# Mutating a minibinder against a bacterial PqqD family protein

A tyrosine on one strand of the target, a bacterial PqqD family protein, stands out in this site: both ends of the starting 72-residue minibinder meet it. All structures and binding effects described here are inferred by computation, not observed in experiments.

Target sequence: MSRKSGIKKEDQGMKQITLDTIVRKNDDIFTGAIDNETVAMSIQSGKYYQLNKTGSRILALLDHPRSIRELCEAIQGNYKMDYDVCQNDILEFMQEMANKNLILTV

Starting binder: MSLMEAFILFMILIKLAKESKDEKELEEKARKVFKERGHSEEEFQKFIEKFLEHLEEMAKNSGFLNVVKFEV

Modelled complex:
């Protein structure tokens, strides 16, 4: 039985983000607000990303470097989910952000 | 077209899309903006086509991050 063998961990930015990882905003992006959402553009890649309300809140919390645990705690009140589901959603999100160079590990 | 100009136009088009009742109205407003900023009809057509693809992708996504390649 063949698995999806084409699915790999990411490249150099593919280090696993964990709850104790500290992250900061990459300075080499353009950002702009549209209502409660954010458009981000990587100057390095020229690619565009749009963050919904929750993703925008998370990015805004990175006015200073923060651990993923701190981000989860700050967002917890916005979900009608148990804490573990919130953590997994935020971990996945932050991993994508790091892979796209929108955030950096400290 | 510079990356800064492309980003500015992308932000403008997002705002126009939220203000427009349909695709025709969006296209009319966007064409005017492109002309005012000195861009050719060909640049407009290429940009708007990719922008509309972006909007379609957004409608399909439900996560924190909509990841759609948008290059001019």
């Amino acid at each position: 039985m063949s698995r999806k063998s084409g699915i790999k961990k990411e490249d150099q930015g593919m280090k696993q983000i964990t709850l104790d990882t500290i992250v900061r905003k990459n300075d080499d992006i353009f950002t702009g607000a549209i209502d409660n959402e954010t458009v981000a553009m990587s100057i390095q890649s020229g690619k565009y990303y749009q963050l919904n309300k929750t993703g925008s809140r998370i990015l805004a919390l990175l006015d200073h470097p923060r651990s993923i645990r701190e981000l989860c705690e700050a967002i917890q009140g916005n979900y009608k989910m148990d804490y573990d589901v919130c953590q997994n959603d935020i971990l996945e999100f932050m991993q994508e952000m790091a892979n796209k160079n929108l955030i950096l590990t400290v | 077209m510079s990356l800064m100009e492309a980003f500015i136009l992308f932000m403008i088009l997002i705002k126009l899309a939220k203000e427009s009742k349909d695709e025709k109205e969006l296209e009319e407003k966007a064409r005017k903006v492109f002309k005012e900023r000195g861009h050719s009809e060909e640049e407009f057509q290429k940009f708007i086509e990719k922008f509309l693809e972006h909007l379609e992708e957004m409608a399909k996504n439900s996560g924190f991050l909509n990841v759609v390649k948008f290059e001019v």

That tyrosine is the target's Tyr48. The binder lays its first helix across Tyr48, Val39 and Ile34, while its C-terminal tail runs past Gln50 toward the target's helices. Each variant carries one binder mutation and is compared with the baseline, the best design so far.

## Asn66Gln

Q: Does predicted binding rise after Asn66Gln?

A: No, it stays about flat. In the binder's tail loop, both residues make a backbone-to-backbone hydrogen bond with the target's Gln50. A longer side chain probably matters little to a main-chain contact. The baseline is unchanged.

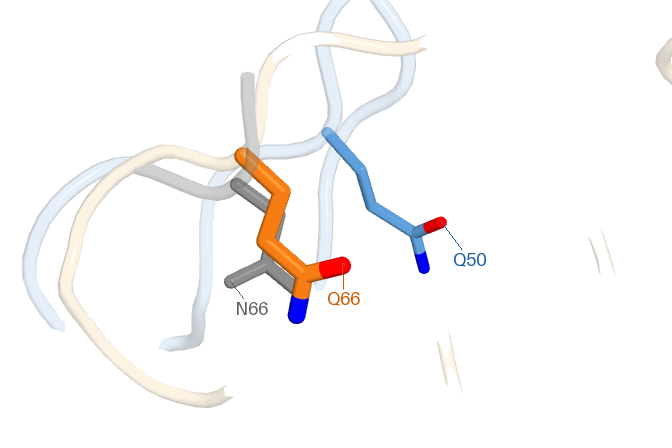
Asn66Gln beside the target's Gln50, with the old side chain gray, the new one orange and target residues blue. The close-ups each come from a single predicted structure, whose polar contacts are dashed; the description keeps to bonds found in a majority of the models.

## Ala6Phe

Q: Would Ala6Phe be considered an affinity-maturing change?

A: Yes, predicted affinity rises greatly. Ala6, on the binder's first helix, only grazes the target's Tyr48, whereas Phe6 packs against it. The ring plausibly fills space that a methyl group leaves open. The binder's Leu3 also gains a backbone hydrogen bond to Tyr48 and the tail's contacts shift, so the benefit may not be wholly local. This variant becomes the baseline.

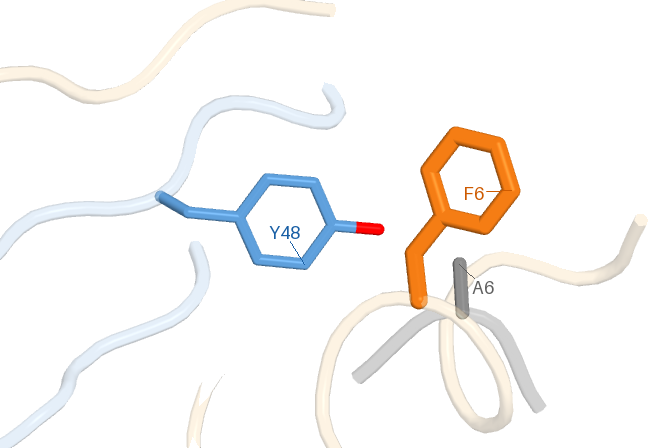
Ala6Phe beside the target's Tyr48.

## Phe10Gln

Q: Assume Phe10Gln is introduced. Is binding predicted to drop?

A: Yes, it is predicted to drop sharply. Phe10, one helical turn from Phe6, rests on the target's Val39 and Tyr48. With glutamine, the binder cannot be placed reliably, so its new contacts are unknown. A flexible, polar amide is probably a poor substitute on this hydrophobic surface. The baseline keeps Phe10.

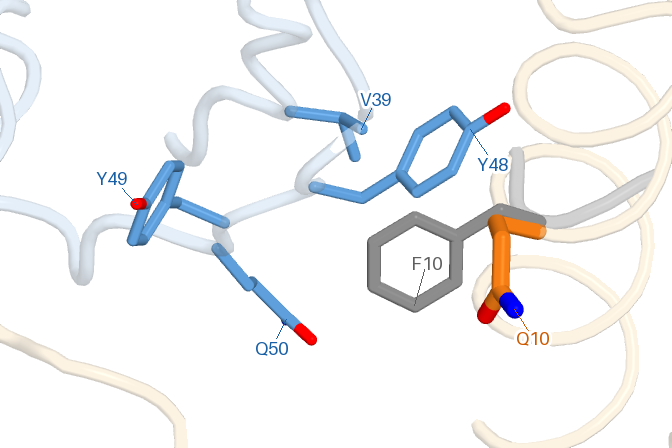
Phe10Gln, laid onto the earlier design's pose, with the target's Val39, Tyr48, Tyr49 and Gln50.

## Leu65Asp

Q: Would you expect Leu65Asp to help the binder engage the target?

A: No, it is expected to hinder engagement badly. In the current baseline, the tail's Leu65 sits in a pocket formed by the target's Thr54, Ile58, Asp89, Ile90 and Phe93. Aspartate retains only the Phe93 contact. A negative charge is likely costly among nonpolar groups and near Asp89. Leu65 stays.

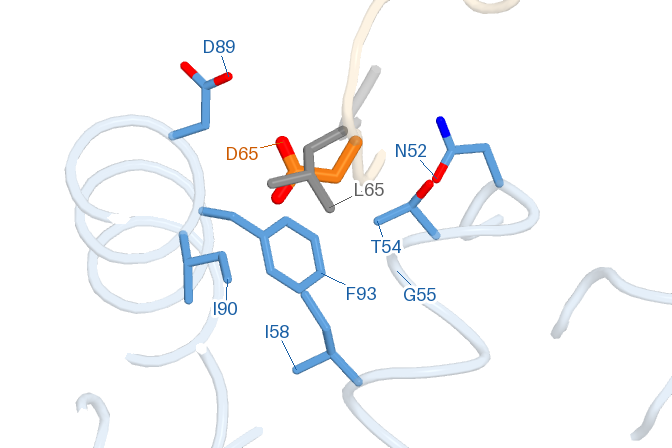
Leu65Asp with the target's Thr54, Ile58, Asp89, Ile90 and Phe93.

## Lys18Phe

Q: Before ordering Lys18Phe, should I expect better or worse binding than the baseline?

A: Worse; predicted binding falls steeply. Lys18, farther along the first helix, leans on the target's Ile34 and forms a salt bridge with Glu37. The phenylalanine variant has no dependable modelled arrangement. It cannot form that bridge, but the contacts do not establish why the drop is so large. Lys18 stays.

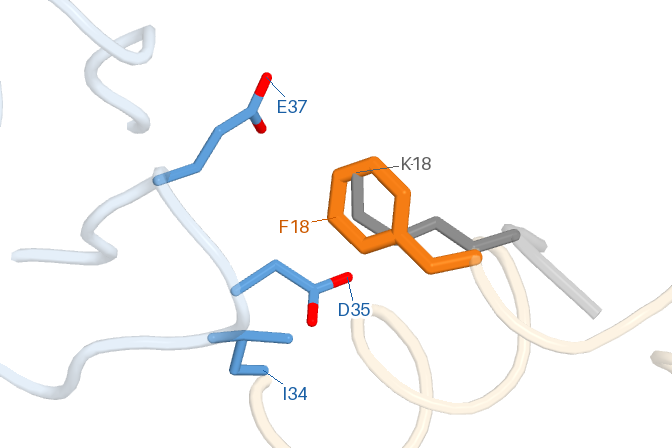
Lys18Phe with the target's Ile34, Asp35 and Glu37.

## Lys69Ala

Q: Does predicted binding rise after Lys69Ala?

A: Yes, it rises. Position 69 lies on the binder's short strand and contacts the target's Tyr49 as either residue. Alanine may supply that packing without a long, charged chain to accommodate. This is tentative, since some contacts disappear elsewhere and none is gained. The new baseline carries Phe6 and Ala69.

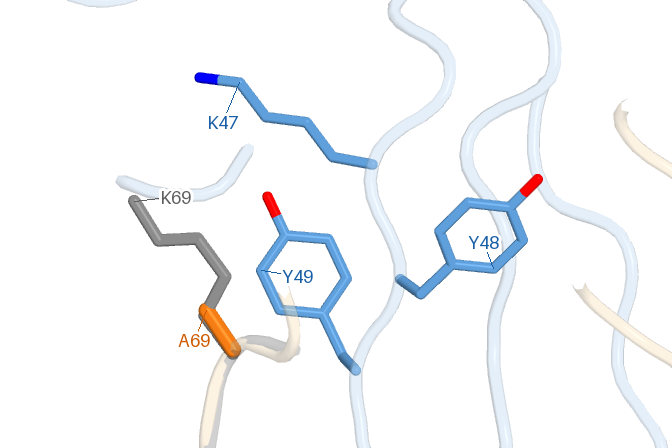
Lys69Ala with the target's Lys47, Tyr48 and Tyr49.

## Phe10Trp

Q: Would Phe10Trp count as affinity maturation?

A: No, it severely erodes predicted affinity. Tryptophan keeps phenylalanine's contact with the target's Val39 but loses Tyr48, and the binder's Lys18 loses its salt bridge to Glu37. The larger ring may sit poorly here and disturb the helix. The baseline keeps Phe10.

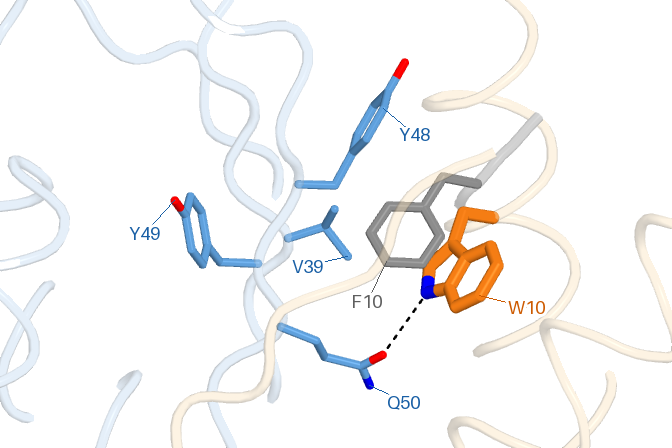
Phe10Trp with the target's Val39, Tyr48, Tyr49 and Gln50.

## Phe64Ala

Q: Suppose Phe64Ala is introduced. Is binding predicted to drop?

A: No, it is predicted to stay about level. Phe64, in the tail loop, packs against the target's Thr54, Tyr79, Met81, Cys86 and Asp89. Alanine gives up that packing and a backbone hydrogen bond to Thr54, while keeping the one to Asn52. The ring apparently contributes little despite its broad contact. The baseline is unchanged.

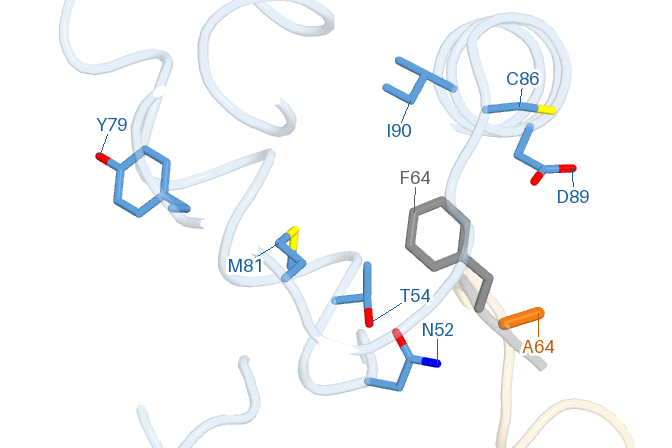
Phe64Ala with the target's Asn52, Thr54, Tyr79, Met81, Cys86 and Asp89.

## Phe6Tyr

Q: Would you expect Phe6Tyr to help the binder engage the target?

A: No, it should hinder modelled engagement. Both rings pack against the target's Tyr48, so the contacts do not explain the decline. The added hydroxyl may be harder to accommodate than a purely nonpolar ring edge. Phe6 stays.

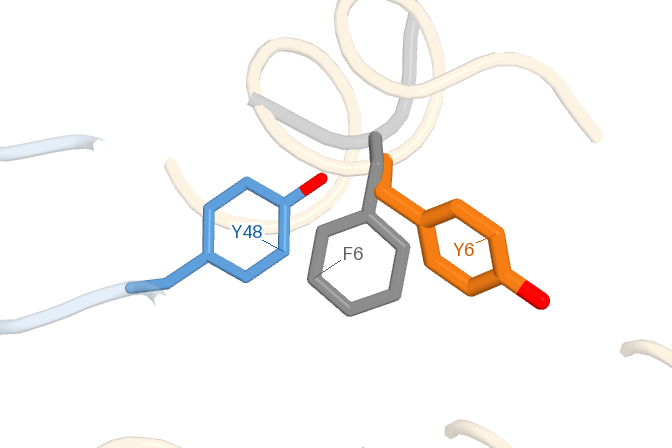
Phe6Tyr beside the target's Tyr48.

## Ala69Asn

Q: If I order Ala69Asn, should it bind better or worse than the baseline?

A: Worse; predicted binding drops heavily. Alanine touches the target's Tyr49, but asparagine finds no stable partner. The binder's Phe10 also loses Tyr48, and the backbone bonds at Phe64 rearrange. Asparagine's short polar side chain may suit this strand poorly and unsettle the wider interface. Ala69 stays.

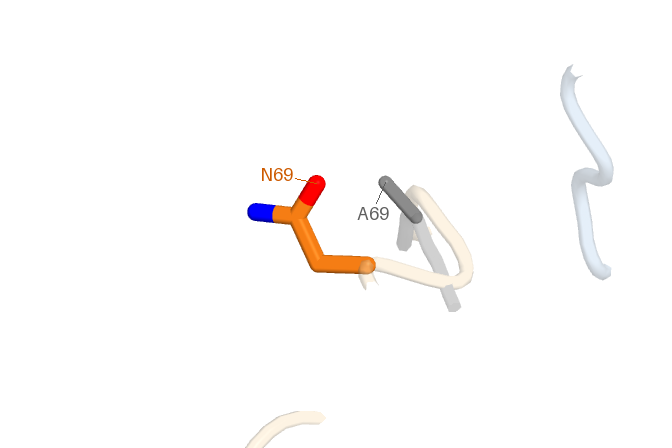
Ala69Asn, with the old binder laid onto the new pose and no target residue near enough to draw.

## Phe10Tyr

Q: Does predicted binding rise after Phe10Tyr?

A: No, it falls a long way. Like tryptophan, tyrosine holds the target's Val39 but loses Tyr48. Even an added hydroxyl is poorly tolerated, suggesting that this position needs both phenylalanine's shape and its nonpolar character. The baseline is unchanged.

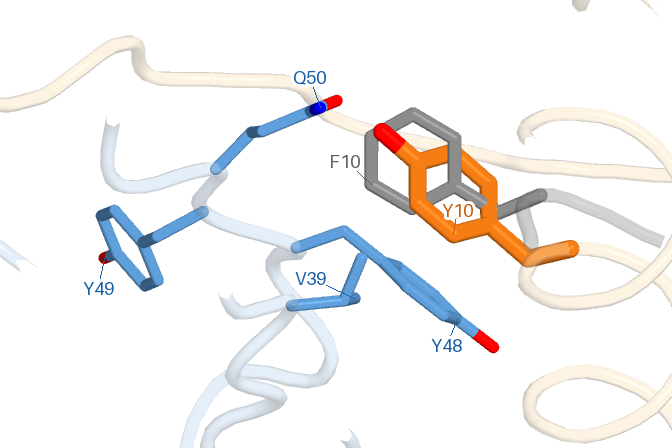
Phe10Tyr with the target's Val39, Tyr48, Tyr49 and Gln50.

## Met11Leu

Q: Would Met11Leu be considered affinity-maturing?

A: No, it erodes predicted affinity. From the first helix, both residues reach the target's Gly32, Ile34 and Val39, so the contacts offer no clear cause. Methionine's flexible, unbranched chain may follow this surface more closely than branched leucine. Met11 stays.

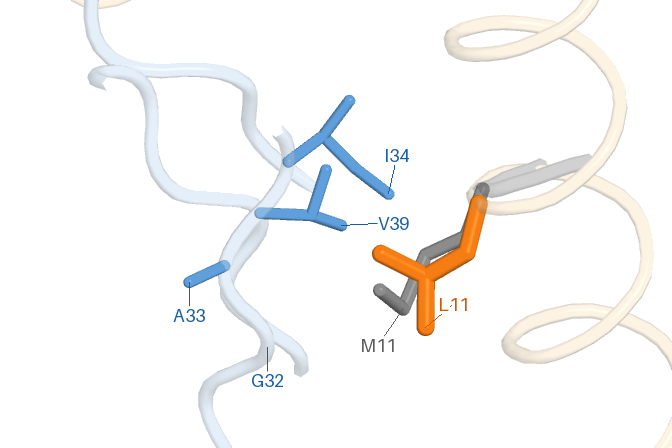
Met11Leu with the target's Gly32, Ala33, Ile34 and Val39.

## Leu65Phe

Q: Assume Leu65Phe is introduced. Is binding predicted to drop?

A: No, it is predicted to rise. Phenylalanine keeps leucine's contacts with the target's Thr54, Ile58, Asp89, Ile90 and Phe93, and also reaches Gly55 and Ile75. The larger hydrophobic group probably fills this pocket between helices more completely. The baseline now carries Phe6, Phe65 and Ala69.

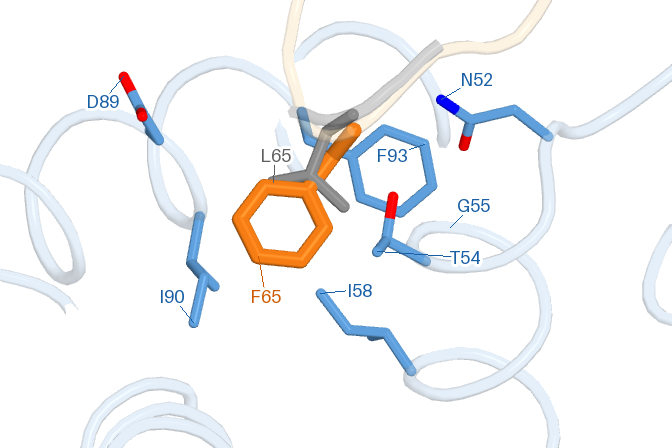
Leu65Phe with the target's Thr54, Gly55, Ile58, Asp89, Ile90 and Phe93.

## Lys18Asn

Q: Would you expect Lys18Asn to help the binder engage the target?

A: No, predicted engagement seems unaffected. Asparagine trades lysine's Ile34 packing and Glu37 salt bridge for a hydrogen bond to the target's Asp35. The salt bridge therefore looks replaceable. The baseline keeps Lys18.

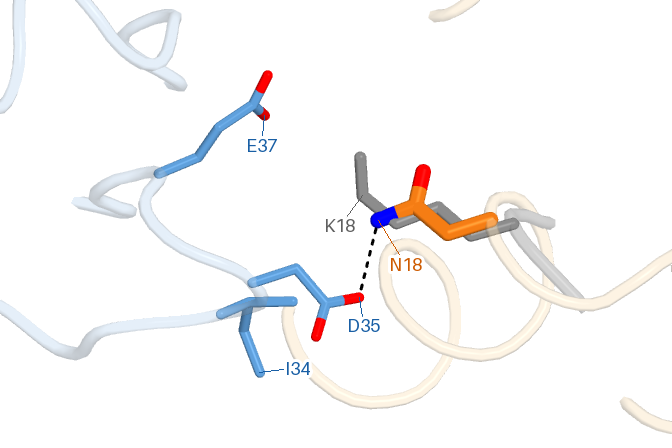
Lys18Asn with the target's Ile34, Asp35 and Glu37.

## Phe6His

Q: I'm weighing an order of Phe6His. Should it bind better or worse than the baseline?

A: Worse; predicted binding drops markedly. Histidine still lies against the target's Tyr48, but its ring is smaller and more polar. Together with the tyrosine result, this suggests that the position favors a hydrophobic ring, not just an aromatic one. Phe6 stays.

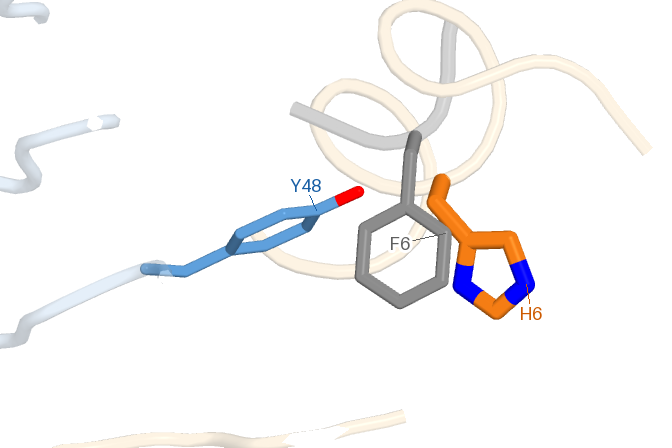
Phe6His beside the target's Tyr48.

## Lys18Trp

Q: Does predicted binding rise after Lys18Trp?

A: No, it stays about flat. Tryptophan gives up the salt bridge and lies across the target's Ile34, Asp35 and Glu37. Since this large, uncharged residue is tolerated, neither bulk nor lost charge alone explains the earlier phenylalanine result. The baseline is unchanged.

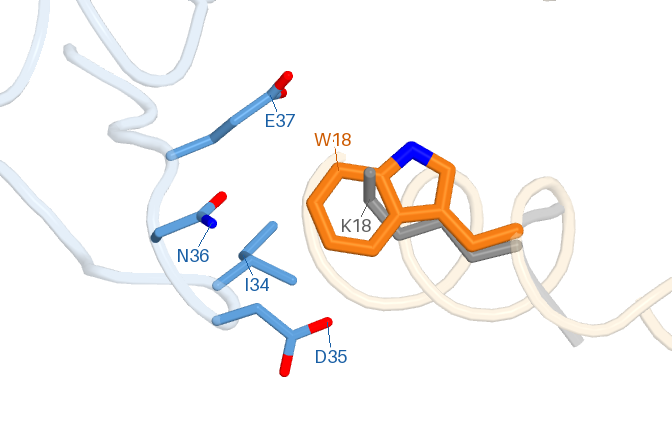
Lys18Trp with the target's Ile34, Asp35, Asn36 and Glu37.

## Phe64Gln

Q: Would Phe64Gln count as affinity maturation?

A: No, predicted affinity stays roughly flat. Glutamine loses the ring's packing on the target's Thr54, Tyr79 and Met81 but preserves the backbone hydrogen bonds to Asn52 and Thr54. As with alanine, the side chain seems to matter little. The baseline keeps Phe64.

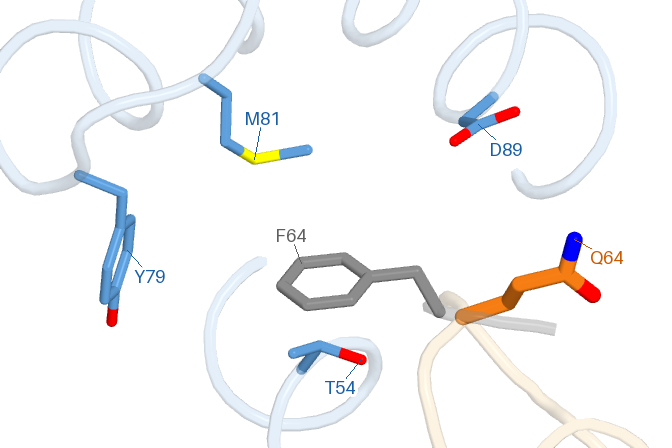
Phe64Gln with the target's Thr54, Tyr79, Met81 and Asp89.

## Phe70Asn

Q: Suppose Phe70Asn is introduced. Is binding predicted to drop?

A: Yes, it is predicted to drop steeply. Just beyond the binder's strand, both residues touch the target's Tyr48 and pair with its backbone. However, the binder's Leu3 and Phe7 lose their Tyr48 contacts, and Lys15 loses its salt bridge to the target's Asp35. The ring may help seat the first helix. Phe70 stays.

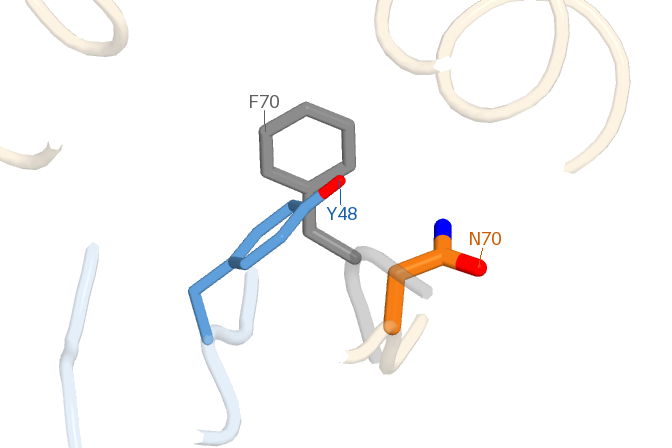
Phe70Asn beside the target's Tyr48.

## The resulting design

The best design overall combines Ala6Phe, Lys69Ala and Leu65Phe. It is predicted to bind far better than the starting binder, with a confidently modelled interface.

Final binder: MSLMEFFILFMILIKLAKESKDEKELEEKARKVFKERGHSEEEFQKFIEKFLEHLEEMAKNSGFFNVVAFEV

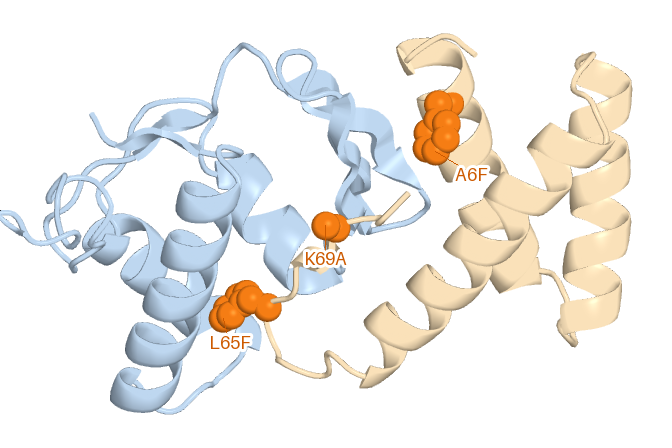
The whole final complex, with the target pale blue, the binder pale orange and the side chains that differ from the start as orange spheres.

## What this target wants from a binder

The predictions favor nonpolar rings around the target's Tyr48, supplied by the binder's Phe6, Phe10 and Phe70, with the untested Phe7 alongside. They disfavor tyrosine or histidine at position 6, glutamine, tyrosine or tryptophan at 10, and asparagine at 70. On the neighboring Gly32, Ile34 and Val39 surface, methionine is preferred to leucine at binder position 11.

The other apparent anchor is the target's pocket around Ile58, Ile90 and Phe93. Here the predictions favor a large hydrophobic residue at binder position 65, with phenylalanine ahead of leucine and aspartate to be avoided. Between the anchors, the binder's tail pairs with the backbone of the target's Tyr48, Gln50 and Asn52. Small, nonpolar alanine does best at position 69, facing the target's Tyr49, while asparagine there is strongly disfavored.

Binder positions 64 and 66, which hydrogen-bond through their backbones, tolerate the mutations tried. Position 18 accepts lysine, asparagine or tryptophan, although the predictions advise against phenylalanine.